# A minibinder against a Sphingobacterium response regulatory domain

We begin with a 67-residue minibinder that lays its second and third helices against its target, a response regulatory domain-containing protein from Sphingobacterium.

Here is the target: MKKTIVVCDDDKEILNAFSLVLENHYTIVISVANSLVLTEVLDTMNADILFLDIHMHARNGDMILRDLKSSAKYDKLPVIMMSGHIDGRRISLECGAEGFLAKPFELTDLENYIRRFVYESES

And here is the starting design: MTPVSELQGLAEEIGKYDPEAKRYHSKYVSFYKGFVERGADLWLLRMINYYLYDDLKAELAAVRAAA

Predicted complex (target, then binder):
């Protein structure tokens, strides 16, 4: 059964890179460029992990994460925040993210989060 | 970083054993070439490049072993 990775970032090059390097026989990558529709996307599929950019044009990821963590439906969804700004790690911790990716990051950083939260099972 | 021409060459080598695998991998090398042409950030180019090189090398080894 394939695992579903959702990535939400208004930078198309980030979305395209995620699809290219992560999609395979065992994983599906769902790209969300417009953060306003993220919850609708999550409602229509079983996401195993969410990669969420903090600073987006429509709605910022920290506000979205706070909403997700307040929801009984999504409070257990692993969320890894992404940012190129110096405050990104602090914001991620304050919002309750399961992890953080400072841009620029490496493929191994991405793969480590996926292995940890998707394949090494929930507790 | 591995040049696009060398990535393309690895896909050609795979095609000697498995034409469908060549088509699959050639598509991803073409996507990477697009990232280069659009001037994507260097760190994204590096990430994709390392992924493609490793993936192509692993596939080539697999098709050779199955031959």
């Amino acid at each position: 059964m394939k695992k579903t990775i959702v990535v939400c970032d208004d930078d198309k090059e980030i979305l395209n890179a995620f699809s290219l390097v992560l999609e395979n026989h065992y994983t599906i990558v769902i790209s969300v460029a417009n953060s306003l529709v993220l919850t609708e996307v999550l409602d229509t599929m079983n996401a195993d992990i969410l990669f969420l950019d903090i600073h987006m044009h429509a709605r910022n990821g920290d506000m979205i994460l706070r909403d997700l963590k307040s929801s009984a439906k999504y409070d257990k969804l692993p969320v890894i925040m992404m940012s190129g700004h110096i405050d990104g790690r602090r914001i991620s911790l304050e919002c309750g993210a399961e992890g953080f990716l400072a841009k620029p990051f490496e493929l191994t950083d991405l793969e480590n989060y996926i292995r940890r939260f998707v394949y090494e099972s929930e507790s | 970083m591995t040049p696009v021409s060398e990535l393309q060459g690895l896909a050609e080598e795979i095609g000697k054993y498995d034409p469908e695998a060549k088509r699959y991998h050639s598509k991803y090398v073409s996507f990477y070439k697009g990232f280069v042409e659009r001037g994507a950030d260097l760190w994204l180019l590096r990430m994709i490049n390392y992924y493609l090189y490793d993936d192509l090398k692993a596939e080539l080894a697999a098709v050779r072993a199955a031959a």

Every structure and every change in binding you will meet is computed, with nothing measured at the bench.

On binder helix 2, Y28 rests on target L20, F35 covers target E13, N16 and A17, and R38 forms a salt bridge with target E13. On helix 3, W43 sits between target I14 and the target loop of K103, P104 and F105. Binder L44, M47, I48, Y51 and L52 continue across a mostly hydrophobic target surface made of E13, I14, A17, L20, V21 and L107.

Each variant is made from the best design so far, the incumbent, and compared with it. A mutation stays only if it comes out ahead.

## Around the turn from helix 2 into helix 3

Under Y32H, predicted binding to the target is severely impaired. Binder Y32 only grazes target L20, yet with histidine there the binder cannot be placed reliably. So faint a contact does not explain the loss; perhaps the tyrosine supports the binder's own fold.

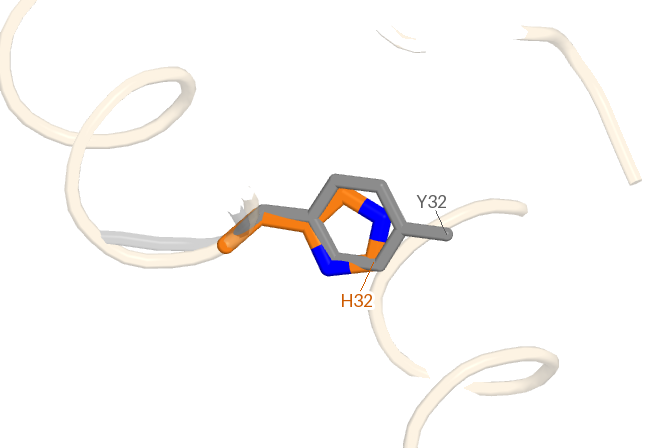
Y32H laid onto the incumbent's pose, old side chain gray and new one orange, with no target residue (blue in the close-ups) near enough to draw. Here and below, any dashes link polar atoms that lie close in one sampled model; the description keeps to bonds found in a majority of the models.

Against the incumbent, W43Y is predicted to lose heavily on binding. The tryptophan spans target I14 and the loop from K103 to F105, while the tyrosine variant finds no convincing position. Tyrosine is still aromatic, but its single ring probably cannot fill the same space.

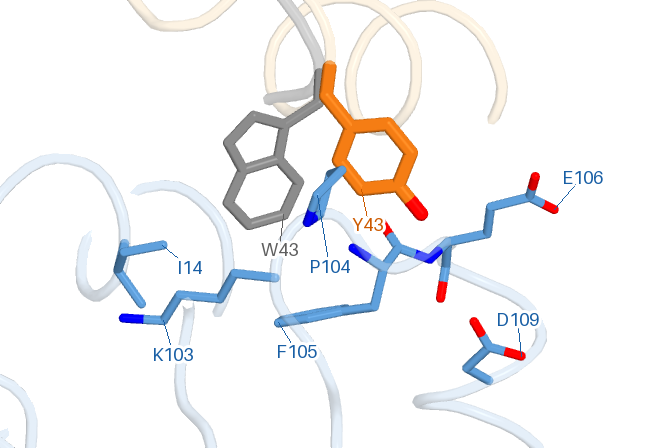
W43Y overlaid on the incumbent's pose, with target I14, K103, P104, F105, E106 and D109.

Between the incumbent and the A40H variant, the better predicted binder is the incumbent, by far. A40, in the binder loop joining helices 2 and 3, just brushes target E13. With histidine the complex becomes uncertain, possibly because the turn has little room for a ring.

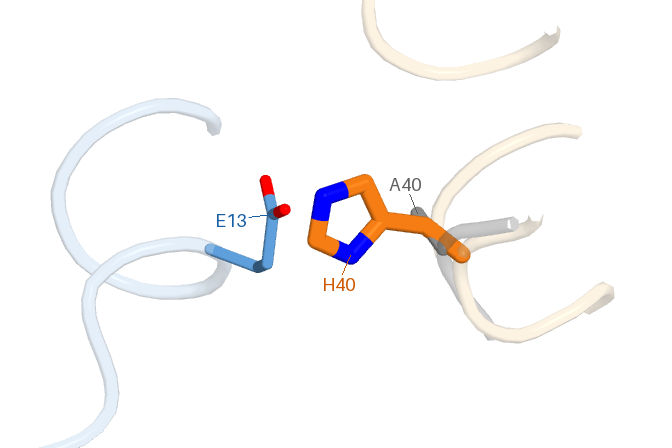
A40H overlaid on the incumbent's pose, beside target E13.

The A40R variant is expected to bind the target worse. You might imagine arginine turning alanine's light touch on target E13 into a salt bridge, but no dependable arrangement emerges. The penalty is smaller than for histidine, though both results suggest that this loop prefers a small residue.

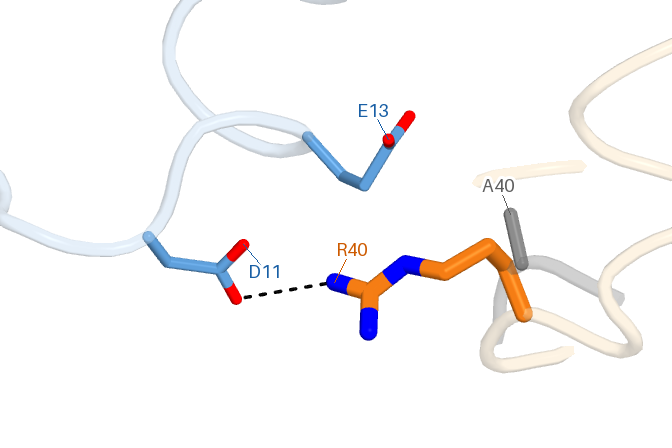
A40R with target D11 and E13.

For I48K, the computed verdict against the incumbent is far worse. Binder I48, on helix 3, lies against target A17 and L20, and the lysine variant has no well-defined placement. The likely cost is burying a charge against nonpolar side chains that cannot compensate it.

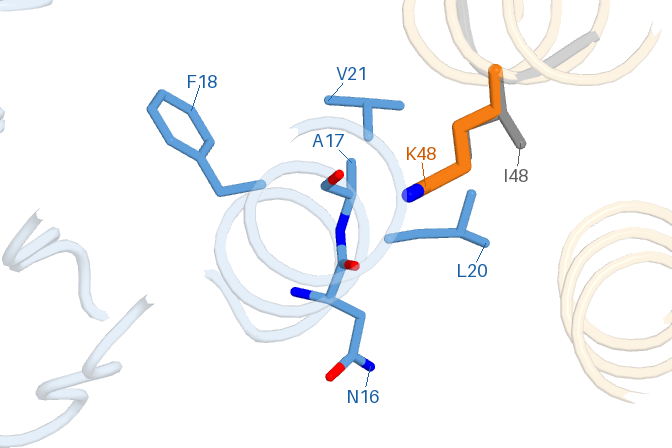
I48K overlaid on the incumbent's pose, with target N16, A17, F18, L20 and V21.

With W43D, modelled binding is greatly weakened. The broad ring that meets target I14, K103, P104 and F105 gives way to a short carboxylate, and the binder no longer settles anywhere with confidence. Taken with the tyrosine result, this points to a need for a large nonpolar surface, which a possible charge pair with target K103 does not replace.

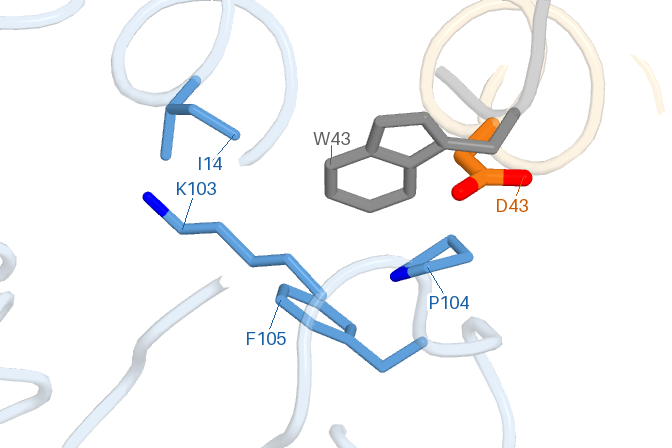
W43D overlaid on the incumbent's pose, with target I14, K103, P104 and F105.

Set against the incumbent, L44D loses by a wide margin in predicted binding. Binder L44 nestles against target E13 and I14; with aspartate, the docking is unresolved. Plausibly the mutation both uncovers the target's isoleucine and puts a negative charge beside its glutamate.

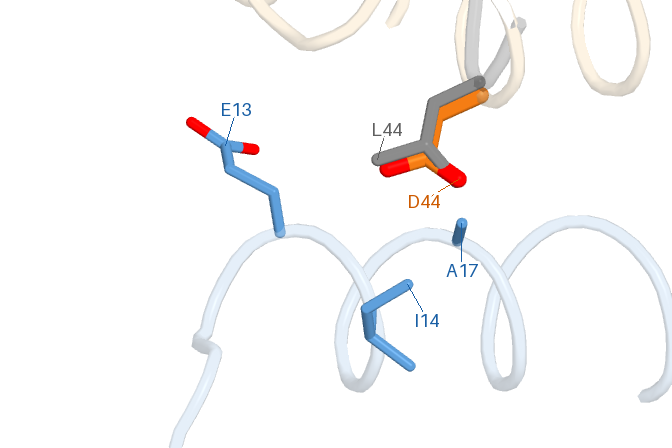
L44D overlaid on the incumbent's pose, with target E13, I14 and A17.

## Along helix 3 and back across the turn

Of the incumbent and the D54R variant, the better predicted binder is the variant, by a long way. Binder D54, on helix 3, has no lasting contact with the target, whereas arginine reaches target E111 and forms a salt bridge. Elsewhere, binder Y50 gains contact with target L107, binder L52 leaves target L20, and binder D41 comes close to the like-charged target D11. A long, positive side chain facing an acidic partner is the likeliest source of the gain. D54R is carried forward.

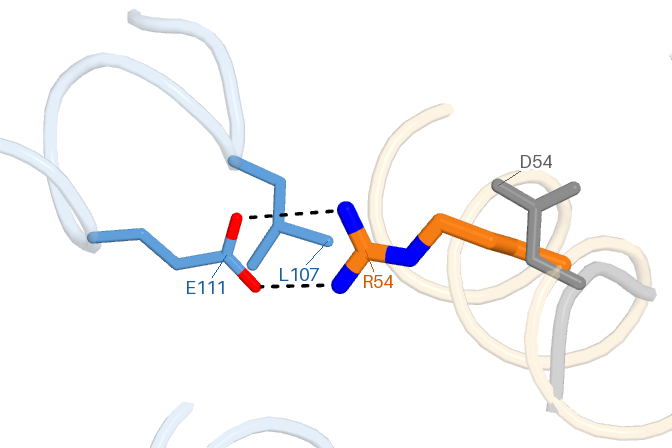
D54R with target L107 and E111.

The Y32W variant is predicted to bind much worse than this new incumbent. Tyrosine's marginal contact with target L20 gives way to a complex that cannot be modelled with confidence. Again the contacts offer little explanation, but with both a smaller and a larger ring disfavored, tyrosine may have a specific fit within the binder.

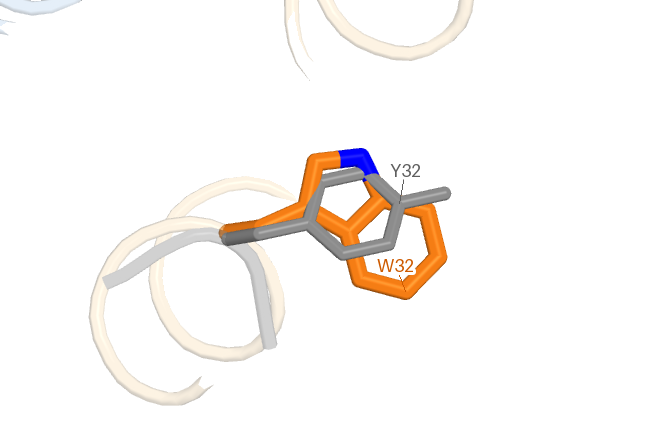
Y32W overlaid on the incumbent's pose, with no target residue near enough to draw.

For L44Y, the computed comparison comes out far worse. Leucine fits against target E13 and I14, and tyrosine leaves the binder without a reliable seat. The ring is probably too bulky, so with aspartate also disfavored, this position seems to call for a medium-sized hydrophobic residue.

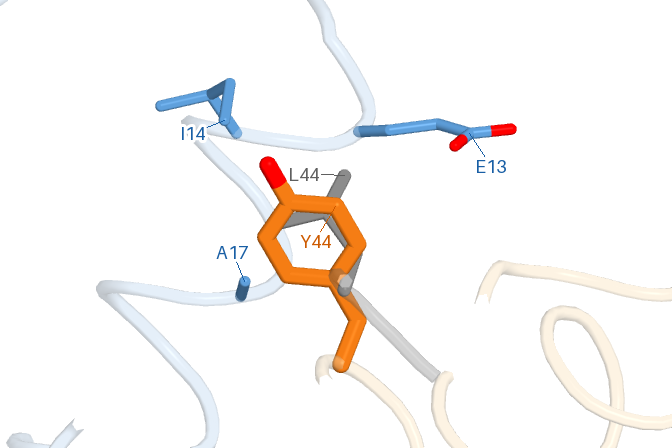
L44Y with target E13, I14 and A17.

Under A40L, predicted binding falls sharply. In the current incumbent, binder A40 sits directly against target E13, and with leucine the placement becomes doubtful. A ring, a charged chain and now an aliphatic chain all do worse than alanine, which suggests that size is the shared problem.

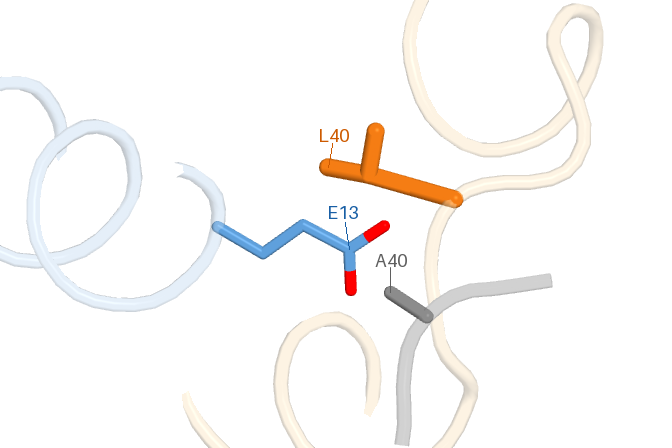
A40L beside target E13.

Against the incumbent, I48V is expected to lose on binding. Valine keeps isoleucine's contacts with target A17 and L20, and binder L52 even returns to target L20. But valine is one carbon smaller, and presumably touches the same partners while filling the space less well.

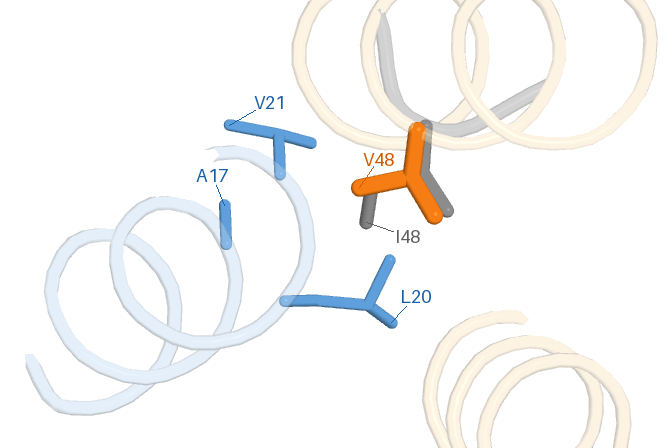
I48V with target A17, L20 and V21.

Given the incumbent and the R54W variant, the prediction strongly favors the incumbent. The salt bridge to target E111 disappears, and tryptophan makes no persistent contact in its place. This supports the idea that arginine contributes through its positive charge, beyond adding bulk or removing an aspartate.

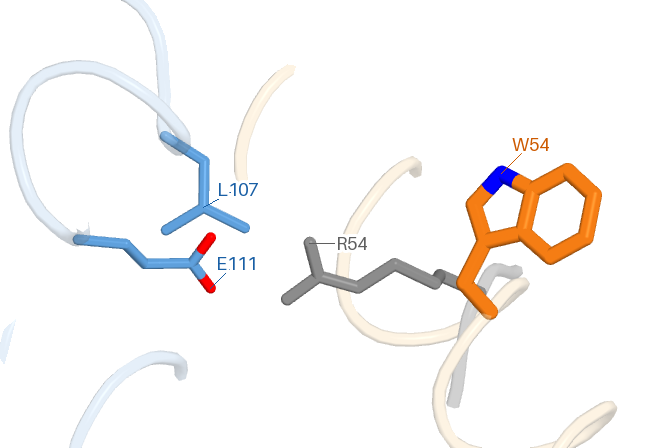
R54W with target L107 and E111.

## The face over target N16 to L20, and the scaffold behind it

The F35M variant binds the target worse, according to the prediction. On helix 2, binder F35 covers target E13, N16 and A17, while methionine keeps the first two and loses A17. Binder F31 picks up target N16 and binder L52 picks up target L20, but these apparently do not make up for the flat ring.

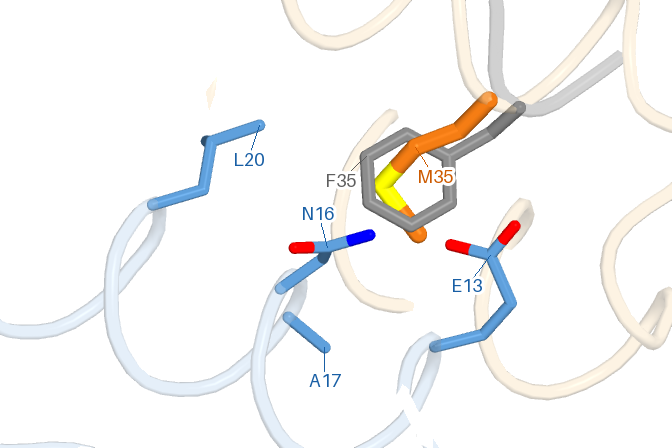
F35M with target E13, N16, A17 and L20.

For V4I, the computed result is about level with the incumbent. Position 4 lies on binder helix 1, where neither valine nor isoleucine holds a contact with the target. A tie makes sense for a conservative mutation away from the interface, and valine stays.

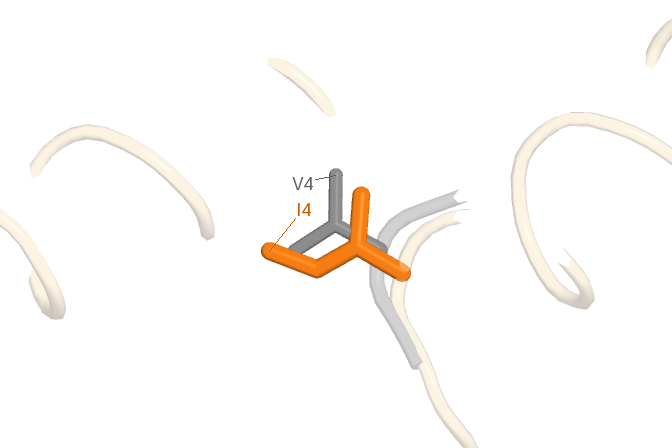
V4I, with no target residue near enough to draw.

With F31R, predicted binding to the target is improved. Binder F31, on helix 2, leans on target L20, and arginine keeps that contact, as its long aliphatic stem allows. Meanwhile, binder D41 is no longer close to target D11. Relief of that repulsion may help, as may added positive charge near an acidic target, though the contacts do not settle the cause. F31R joins the incumbent.

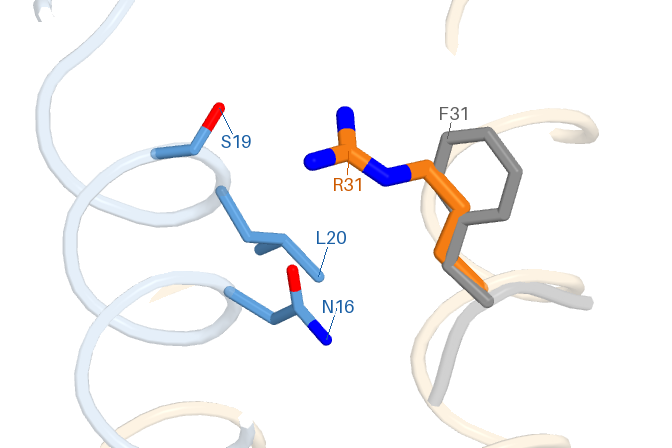
F31R with target N16, S19 and L20.

Tried against this updated incumbent, I48V again loses on predicted binding. Valine touches target V21 as well as isoleucine's partners A17 and L20. Binder A40 gains contact with target E13, while binder M47 loses target V21. The same outcome in two backgrounds strengthens the inference that isoleucine's extra volume matters.

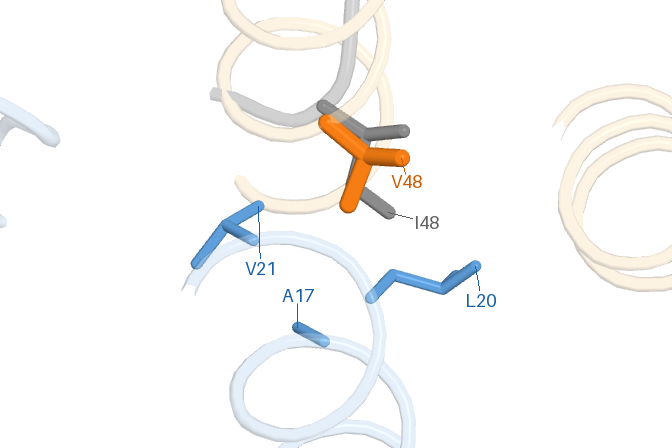
I48V with target A17, L20 and V21.

Between the incumbent and the Y28K variant, the better modelled binder is the variant. On helix 2, binder Y28 simply rests against target L20. Lysine preserves that contact and adds hydrogen bonds to the backbone of target L20 and E23, where the target helix gives way to a loop. Helix ends expose carbonyl oxygens that suit lysine's amino group, which may explain the gain. Binder Y24 also meets target H25 and binder F35 reaches target L20, while binder M47 loses target V21. Y28K is kept.

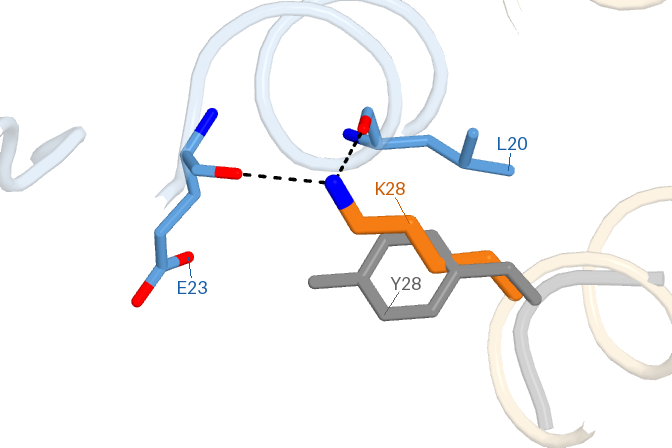
Y28K with target L20 and E23.

## The interface as a whole

The best design overall combines Y28K, F31R and D54R, and it is predicted to bind far better than the start. Its interface is modelled with confidence, and in it binder R31 also forms a hydrogen bond with target S19.

Here is its sequence: MTPVSELQGLAEEIGKYDPEAKRYHSKKVSRYKGFVERGADLWLLRMINYYLYRDLKAELAAVRAAA

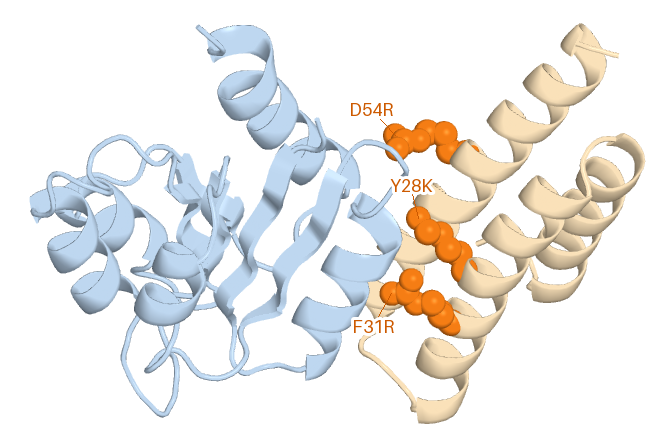
The whole final complex, target pale blue and binder pale orange, with the side chains from Y28K, F31R and D54R as orange spheres.

So what does this target want from a binder? At the center, the predictions favor closely fitted hydrophobic side chains: tryptophan at binder position 43 between target I14 and the K103 to F105 loop, leucine at 44 against target E13 and I14, isoleucine at 48 over target A17 and L20, and phenylalanine at 35 along the same target helix. Binder M47, Y50 and Y51 complete that surface around target L107, although no variant tests them.

Around this center, the predictions favor long, positive side chains with polar partners: arginine at binder position 54 for target E111, arginine at 31 by target S19 and L20, and lysine at 28 for the backbone of target L20 and E23. The untested salt bridge from binder R38 to target E13 fits the same pattern.

They also favor keeping alanine at binder position 40 and tyrosine at 32, however modest their contacts look. What they advise against is crowding that loop, giving up the positive charge at 54, putting a charge at 43, 44 or 48, or resizing the central hydrophobic side chains, even by the single carbon that separates isoleucine from valine.